An acidic protein surface poses a chemical problem: a binder that covers its carboxylates must replace the water around them with suitable partners. On the target here, a cyclic nucleotide-binding domain-containing protein from Methylococcaceae, glutamates lie beside a strand that exposes both backbone and nonpolar side chains. The binder was a nanobody, whose loops CDR1, CDR2 and CDR3 had to accommodate this mixture. All structures and binding outcomes below were computed, and none was measured.

Target sequence: MHIDLFKNTDSVETFPAGTAIFSEGEDSDGLMYVLLEGEVEVFVGGKPVNLIGPGEFLGEIGLIDRGPRSATAIATMDSKLAPINEKRFQFLVRQTPNFALAVMRSMAERLRLPRD

Starting nanobody: QVQLVESGGGLVQAGGSLRLSCAASGRTDSIKAMGWFRQAQGKEREFVATILARSGRTYYTNSVKGRFTISRDDATNTVYLQMNSLKPEDTAIYYCAARVSSGYLSLDDPSSYDYWGQGTQVTVSS

Here is the predicted structure of the unmutated complex.
């Protein structure tokens, strides 16, 4: 995914190493994120289940269903993320339809068995 | 694409030490994690250790904690496994592995890694 779409946003958030972007069970506030710089590890029930690198998403389920977070996301190093709410999501889909495909691909990979 | 070349295996007495190396080449900027797996004769390939490419966080299987250390040299794109206090049970072919994929991950599952070296034999005599 092309992170250049997010470089000029005023809403870039910085997370120091070791801090949680969100925790399992928290309200999602209807937000997902794109990682711009750094590295994020995702945990379910204390077990690592994903590594997020620059240009990749996290928290997309929370934007879609607005339910509690299904996972904990922790910055493993100082990281910069762009939050995306529903209005921003819809704008990105209109301007860059491949954004929708990237989000759907990310979700599809999470539904598959870890065989590849 | 990513290519991985292991070295440093050999024969060693119980209680001894070896250092394995894994040199990565190609599109190394895409690597998210590098690790070591091992396969003893007649057994499944099993997780030994992994290091995350950006943060350098490390993970170990329980049987090697305190004896093995995984480390990384970013200047040479090389990952090392320092193996101390070796036991006959550590005898195996050791494989270097790299993950570049996104999606579901289990750090201790071989299917979560996309590229593999050819392996290096470690034999620990009693």
């Amino acid at each position: 995914m092309h992170i250049d779409l997010f470089k000029n946003t005023d809403s870039v958030e910085t997370f120091p190493a070791g801090t949680a972007i969100f925790s399992e069970g928290e309200d999602s506030d209807g937000l997902m994120y794109v990682l711009l710089e750094g590295e994020v590890e995702v945990f379910v029930g204390g077990k690592p289940v994903n590594l997020i690198g620059p240009g990749e998403f996290l928290g997309e389920i929370g934007l879609i269903d607005r339910g509690p977070r299904s996972a904990t996301a922790i910055a493993t190093m100082d990281s910069k993320l762009a939050p995306i709410n529903e209005k921003r999501f819809q704008f990105l889909v209109r301007q860059t339809p491949n954004f929708a495909l990237a989000v759907m691909r990310s979700m599809a990979e999470r539904l598959r068995l870890p065989r590849d | 694409q990513v290519q991985l070349v292991e070295s440093g295996g050999g024969l060693v007495q119980a209680g001894g030490s070896l250092r394995l190396s894994c040199a990565a080449s190609g599109r190394t900027d895409s690597i998210k994690a590098m690790g070591w797996f091992r396969q003893a004769q007649g057994k499944e390939r099993e997780f030994v250790a992994t290091i995350l490419a950006r943060s350098g966080r490390t993970y170990y299987t329980n049987s090697v904690k305190g004896r093995f250390t995984i480390s990384r040299d970013d200047a040479t794109n090389t990952v090392y496994l320092q193996m101390n206090s070796l036991k006959p049970e550590d005898t195996a072919i050791y494989y270097c592995a790299a993950r570049v994929s996104s999606g579901y991950l289990s750090l201790d599952d071989p299917s979560s890694y996309d590229y593999w070296g050819q392996g290096t034999q470690v034999t620990v005599s009693s």

Residues are numbered sequentially along each chain, without an antibody numbering scheme. In the starting model, Lys32 of CDR1 formed a salt bridge with target Glu56. CDR2 addressed target Glu39 and Glu41, while CDR3 lay along the target strand from Pro48 to Leu51 and reached helical Glu109. Each variant was built on and compared with the reference, the best design up to that point. Mutations always refer to the nanobody.

## Variant 1: Two CDR3 serines

Ser101→Asp/Ser111→Asn changed residues that had no steady contact with the target. The modelled interface deteriorated, and no reliable pose emerged. The contacts do not explain this, although an altered loop shape or extra negative charge near an acidic site could have contributed.

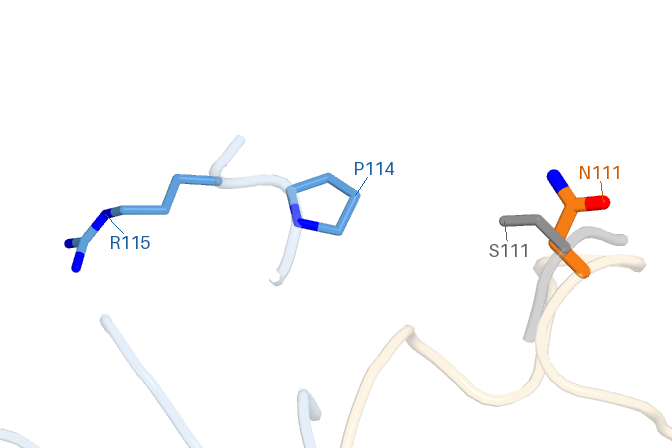
Ser111→Asn near target Pro114 and Arg115, with the old side chain gray, the new one orange and target residues blue. Throughout, dashed lines are the polar contacts of just the one model drawn; the description keeps to bonds found in a majority of the models.

## Variant 2: Hydroxyls in CDR2 and CDR3

Tyr59→Leu/Ser102→Ile replaced residues that hydrogen-bonded to target Glu41 and Glu109, respectively. The modelled interface deteriorated sharply, leaving the nanobody's placement uncertain. Neither new side chain can donate a hydrogen bond, so the glutamates probably lost useful partners, though the two costs cannot be separated.

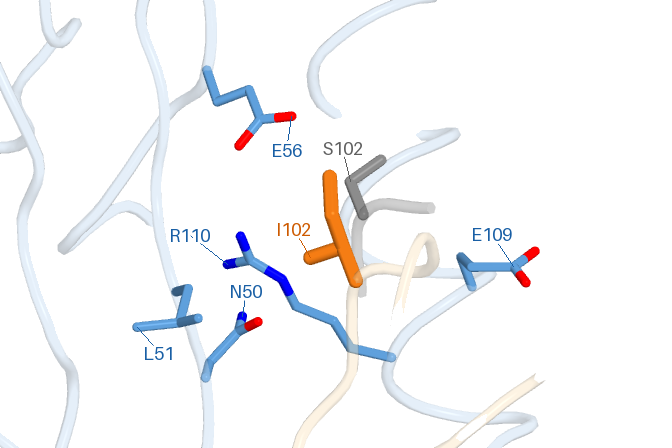
Ser102→Ile with target Asn50, Leu51, Glu56, Glu109 and Arg110.

## Variant 3: CDR3 along the strand

Before Gly103→Gln/Ser106→Ile/Leu107→Ile, the glycine backbone hydrogen-bonded to target Asn50, the serine grazed target Lys47 and Pro48, and the leucine rested on that proline. The modelled interface deteriorated and no dependable pose was found. Glycine permits unusual backbone angles, whereas β-branched isoleucine restricts them, so the loop may have struggled to follow the strand.

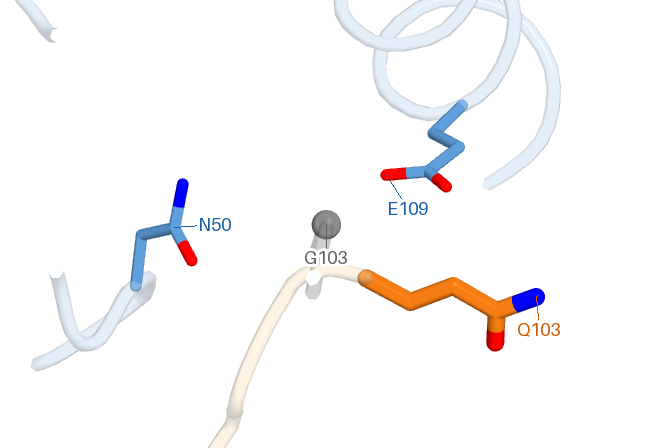
Gly103→Gln beside target Asn50 and Glu109.

## Variant 4: Positions 52, 53 and 104

Leu52→Ile/Ala53→Met/Tyr104→Asp altered CDR2 and CDR3. The leucine had packed against target Glu39 and Leu51, the alanine had brushed Glu39, and the tyrosine had lain against target Val49. A large deterioration of the modelled interface followed, with no convincing pose. Disturbed packing and a new carboxylate near target Glu109 are both plausible causes.

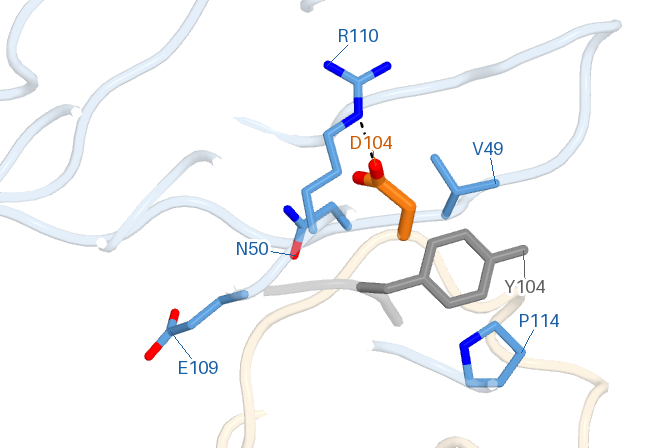
Tyr104→Asp with target Val49, Asn50, Glu109, Arg110 and Pro114.

## Variant 5: An arginine and two serines

Arg54→Leu/Ser101→Asn/Ser111→Asp changed the two noncontacting serines along with a CDR2 arginine. That arginine made a backbone hydrogen bond to target Glu39 and packed against target Glu39, Pro54 and Met77. The modelled interface deteriorated, and the pose became unreliable. Removing a positive charge while adding a negative one may have suited this acidic site poorly.

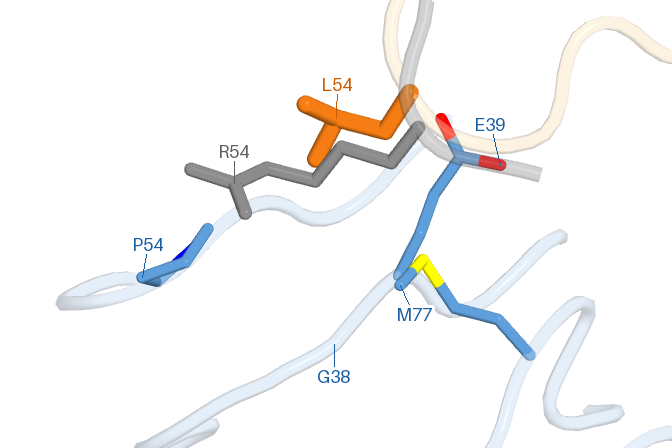
Arg54→Leu with target Gly38, Glu39, Pro54 and Met77.

## Variant 6: Positions 99 and 107

In Arg99→Leu/Leu107→Ala, the original arginine only skimmed target Asn50, while the original leucine packed against target Pro48. The modelled interface was essentially unchanged, and the reference stayed. Leu99 lightly touched target Leu51, and Ala107 had no steady contact. Neither original side chain seemed essential, unless their effects cancelled.

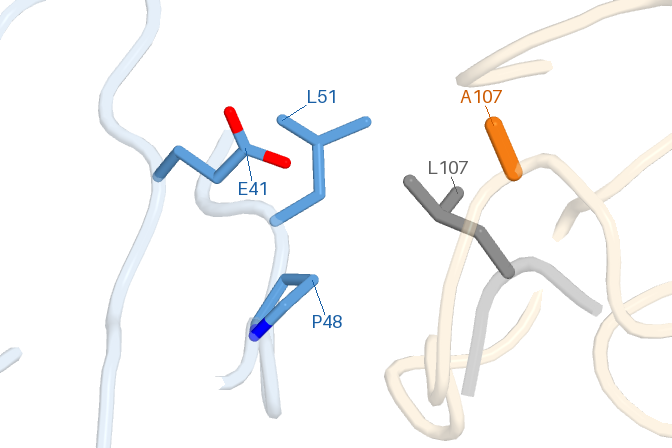
Leu107→Ala with target Glu41, Pro48 and Leu51.

## Variant 7: The middle of CDR3

Tyr104→Arg/Leu105→Asn/Leu107→Pro replaced residues lining the target strand. The tyrosine contacted Val49 on that strand, Leu107 contacted Pro48, and Leu105 paired its backbone with Val49 while packing against Asn50 and Leu51. The modelled interface improved, making this the reference.

Arg104 now lay against target Leu113, Asn105 only grazed target Val49, and Pro107 retained the contact with target Pro48. Nanobody Tyr59 gained packing against target Glu41. Added positive charge and a loop stiffened by proline may have outweighed the lost backbone pairing, but no mutation can be credited alone.

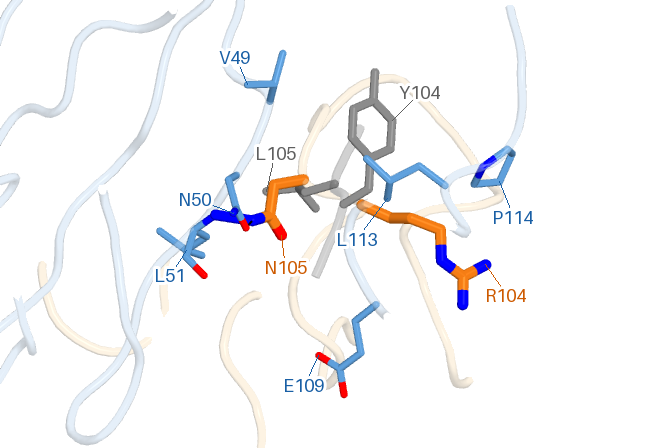
Leu105→Asn and Tyr104→Arg with target Val49, Asn50, Leu51, Glu109, Leu113 and Pro114.

## Variant 8: Positions 54, 102 and 106

Arg54→Asn/Ser102→Ile/Ser106→Ile changed the arginine lying against target Glu39 and Pro54, whose backbone still bonded to that glutamate. Ser102 had light contacts that included target Glu56 and Glu109, and Ser106 brushed target Pro48 and Val49. The modelled interface deteriorated severely, with no trustworthy placement. As in variant 2, isoleucine at 102 would have offered nearby carboxylates no polar partner, and here the charge at 54 was lost too.

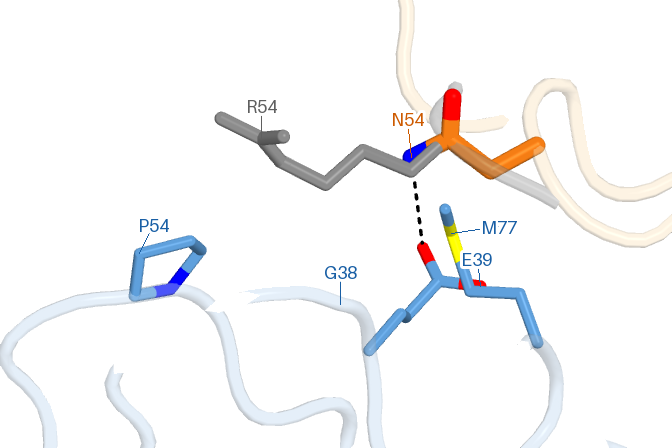
Arg54→Asn with target Gly38, Glu39, Pro54 and Met77.

## Variant 9: Positions 32 and 102

Lys32→Arg/Ser102→Lys replaced the lysine that formed a salt bridge with target Glu56 and hydrogen-bonded to the backbone of target Leu51, along with the lightly contacting serine. The modelled interface deteriorated, so the reference was kept.

Arg32 preserved both interactions. Lys102 packed against target Asn50 and hydrogen-bonded to the target's Ser106, without engaging a glutamate. Nanobody Asn105 gained backbone pairing with target Val49, but nanobody Gly103 lost its bond to target Asn50. The lysine may have shifted the loop without finding a partner for its charge.

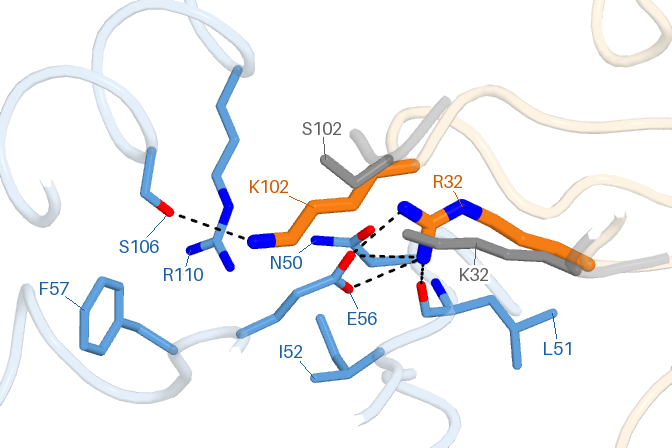
Ser102→Lys and Lys32→Arg with target Asn50, Leu51, Ile52, Glu56, Ser106 and Arg110.

## Variant 10: Positions 52, 99 and 106

Leu52→Tyr/Arg99→Ile/Ser106→Thr changed the leucine packed against target Glu39 and Leu51. The arginine had only marginal contact with target Leu51, as did the serine with target Pro48 and Val49. The modelled interface improved, and all three mutations entered the reference.

Tyr52 kept the leucine's contacts while also packing against and hydrogen-bonding to target Glu41. Thr106 rested on target Val49, Ile99 made no steady contact, and the backbone of nanobody Asn105 gained hydrogen bonding to target Asn50. Tyrosine plausibly helped because its ring covers nonpolar surface while its hydroxyl serves a carboxylate, although it was not tested alone.

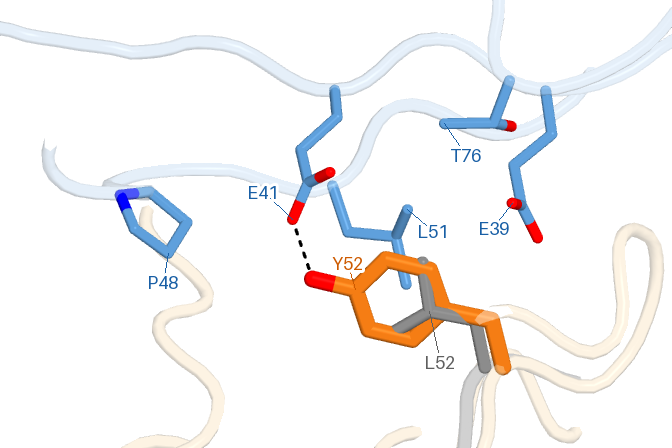
Leu52→Tyr with target Glu39, Glu41, Pro48, Leu51 and Thr76.

## Variant 11: Three charged residues

In Arg54→Val/Arg104→Gly/Asp109→Ser, the first arginine had held its place against target Glu39 and Pro54. The second had loose contacts including target Glu109 and Pro114, and the nanobody's aspartate had no steady ones. The modelled interface deteriorated greatly and yielded no reliable pose. Losing both arginines probably sacrificed reach and electrostatic attraction, and glycine may also have loosened CDR3.

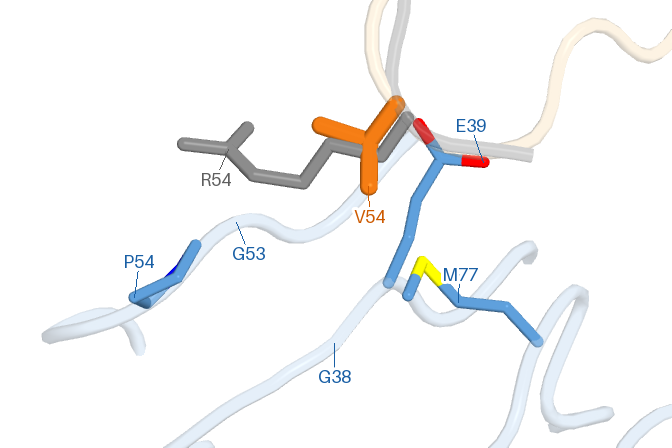
Arg54→Val with target Gly38, Glu39, Gly53, Pro54 and Met77.

## Variant 12: Positions 54, 101 and 104

Arg54→Lys/Ser101→Gly/Arg104→Asp changed the same arginines, one against target Glu39 and one loosely near target Glu109, plus a noncontacting serine. The result was a deterioration of the modelled interface.

Lys54 retained the arginine's contacts and added target Met77, while Gly101 remained out of contact. Asp104 packed against target Leu113. Nanobody Lys32 gained packing with target Leu51, but Thr106 lost its packing with target Val49. Since lysine imitated arginine well at 54, charge reversal at 104 or added loop flexibility seems the likelier cause.

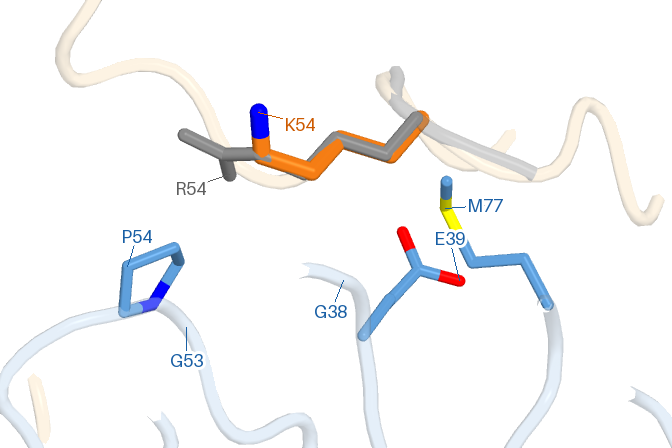
Arg54→Lys with target Gly38, Glu39, Gly53, Pro54 and Met77.

## Variant 13: Positions 32 and 102 again

Lys32→Arg/Ser102→Lys was now applied to variant 10. Lys32 still engaged target Glu56 and the target Leu51 backbone, while Ser102 hydrogen-bonded to target Glu109. This time the modelled interface improved, and the variant became the reference.

Arg32 again preserved its predecessor's interactions, but Lys102 now lay against target Glu56 and Glu109. Nanobody Arg54 traded its backbone bond to target Glu39 for a bond to the target Gly38 backbone. Nanobody Thr106 exchanged packing against target Val49 for a bond to the target Pro48 backbone, and Asn105 lost a backbone bond to target Asn50. The mutations from variant 10 apparently let the lysine settle near negative charge, showing how the same pair can have opposite effects in different backgrounds.

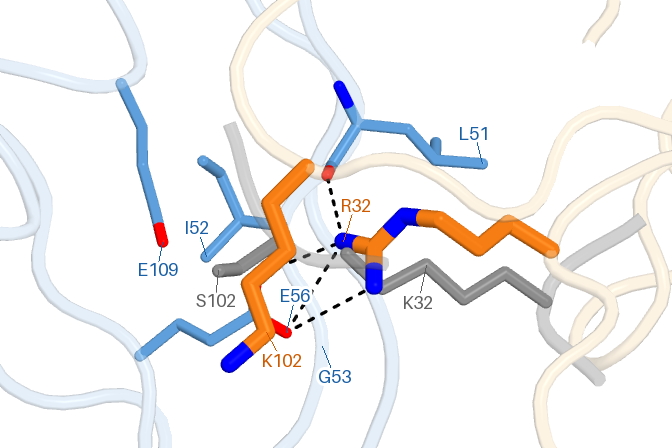
Lys32→Arg and Ser102→Lys with target Leu51, Ile52, Gly53, Glu56 and Glu109.

## Variant 14: Positions 104 to 106

Arg104→Tyr/Asn105→Ser/Thr106→Arg changed consecutive CDR3 residues. The arginine contacted target Pro114, the asparagine paired with the target Val49 backbone and packed against target Asn50 and Leu51, and the threonine bonded to the target Pro48 backbone. The modelled interface deteriorated.

Tyr104 lay against target Leu113, and Ser105 kept the backbone pairing but no longer covered target Leu51. Arg106 formed a salt bridge with target Asp116 yet came close to target Lys47. That repulsion and the reduced strand contact may have outweighed the new bridge.

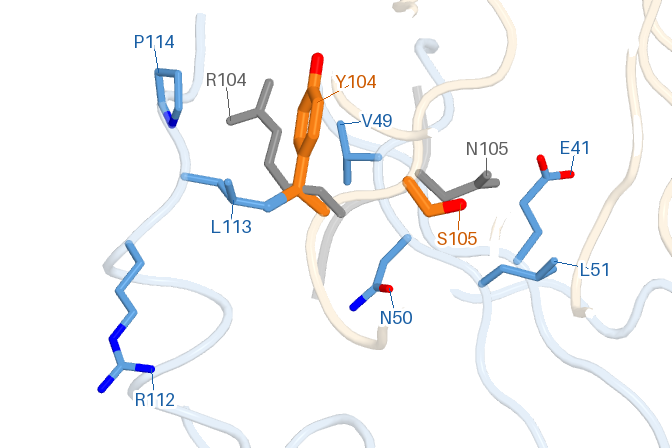
Asn105→Ser and Arg104→Tyr with target Val49, Asn50, Leu51, Leu113 and Pro114.

## Variant 15: The same segment

Arg104→Glu/Asn105→Tyr/Thr106→Glu again replaced the residues contacting target Pro114 and the strand from Pro48 to Leu51. Here the modelled interface deteriorated steeply.

Tyr105 kept the backbone pairing, packed along the strand and hydrogen-bonded to target Glu41. However, Glu104 lay against target Leu113, Glu106 merely brushed target Lys47 and Pro48, and nanobody Lys102 lost its packing against target Glu109. Making CDR3 much more acidic probably overwhelmed any local benefit from the tyrosine.

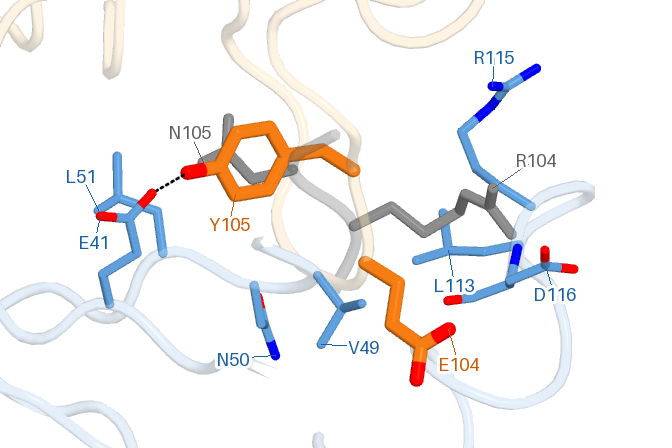
Asn105→Tyr and Arg104→Glu with target Glu41, Val49, Asn50, Leu51, Leu113 and Arg115.

## Variant 16: Positions 102, 103 and 108

Lys102→Asn/Gly103→Glu/Asp108→Tyr replaced the lysine lying against target Glu56 and Glu109. The glycine had lightly touched target Val49, Asn50, Glu109 and Arg110, and the aspartate had grazed target Lys47. The modelled interface underwent a large deterioration.

Asn102 hydrogen-bonded to target Glu109 and Tyr108 packed against target Pro48, while Glu103 made only glancing contacts, including with target Glu109. Removing a positive charge and placing a carboxylate beside that glutamate probably cost more than the new contacts returned.

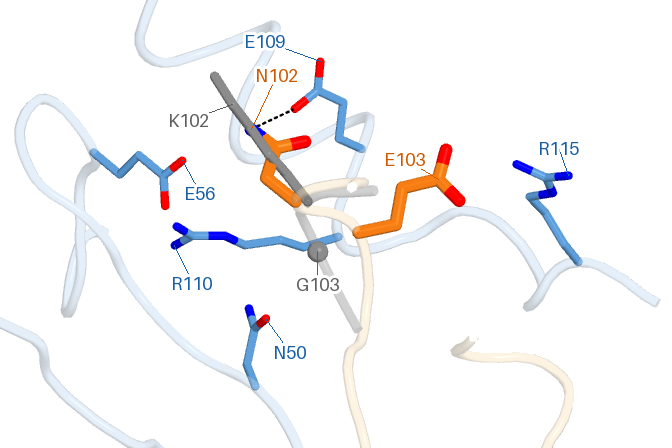
Gly103→Glu and Lys102→Asn with target Asn50, Glu56, Glu109, Arg110 and Arg115.

## What the predictions favor

The best design was variant 13, which also carried the mutations of variants 7 and 10. Its modelled interface was greatly improved over the start, and its pose was predicted with confidence.

Final nanobody: QVQLVESGGGLVQAGGSLRLSCAASGRTDSIRAMGWFRQAQGKEREFVATIYARSGRTYYTNSVKGRFTISRDDATNTVYLQMNSLKPEDTAIYYCAAIVSKGRNTPDDPSSYDYWGQGTQVTVSS

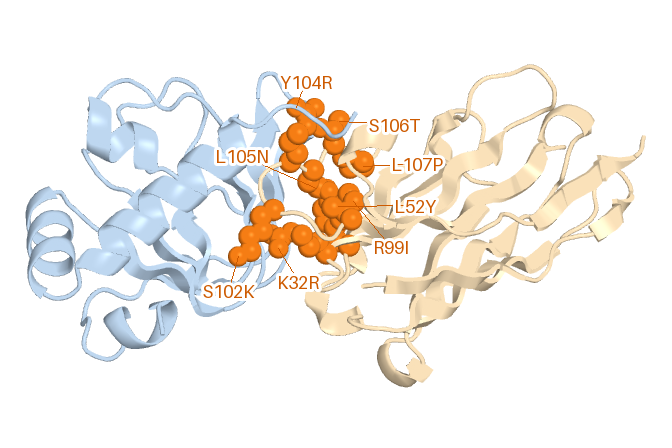
The whole final complex, with the target pale blue, the nanobody pale orange and side chains that differ from the start as orange spheres.

The predictions favored hydrogen-bond donors and positive charge facing the target's glutamates. Nanobody Tyr52, Arg57 and Tyr59 surrounded target Glu41, while Ser55 bonded to target Glu39, with a long basic side chain at 54 packed alongside. A basic residue at 32 paired with target Glu56, and Lys102 was favored with Arg32 in the background where it reached target Glu56 and Glu109.

Along the target strand, the preferred CDR3 kept Gly103, hydrogen-bonded to the backbone through Asn105 and Thr106, and set Pro107 against target Pro48, while Arg104 reached target Pro114. The predictions disfavored variants with acidic residues at 103 or 104, nonpolar replacements at 59 or 102, uncharged residues at 54, or arginine at 106 near target Lys47. Because mutations came in groups, these preferences remain inferences about combinations.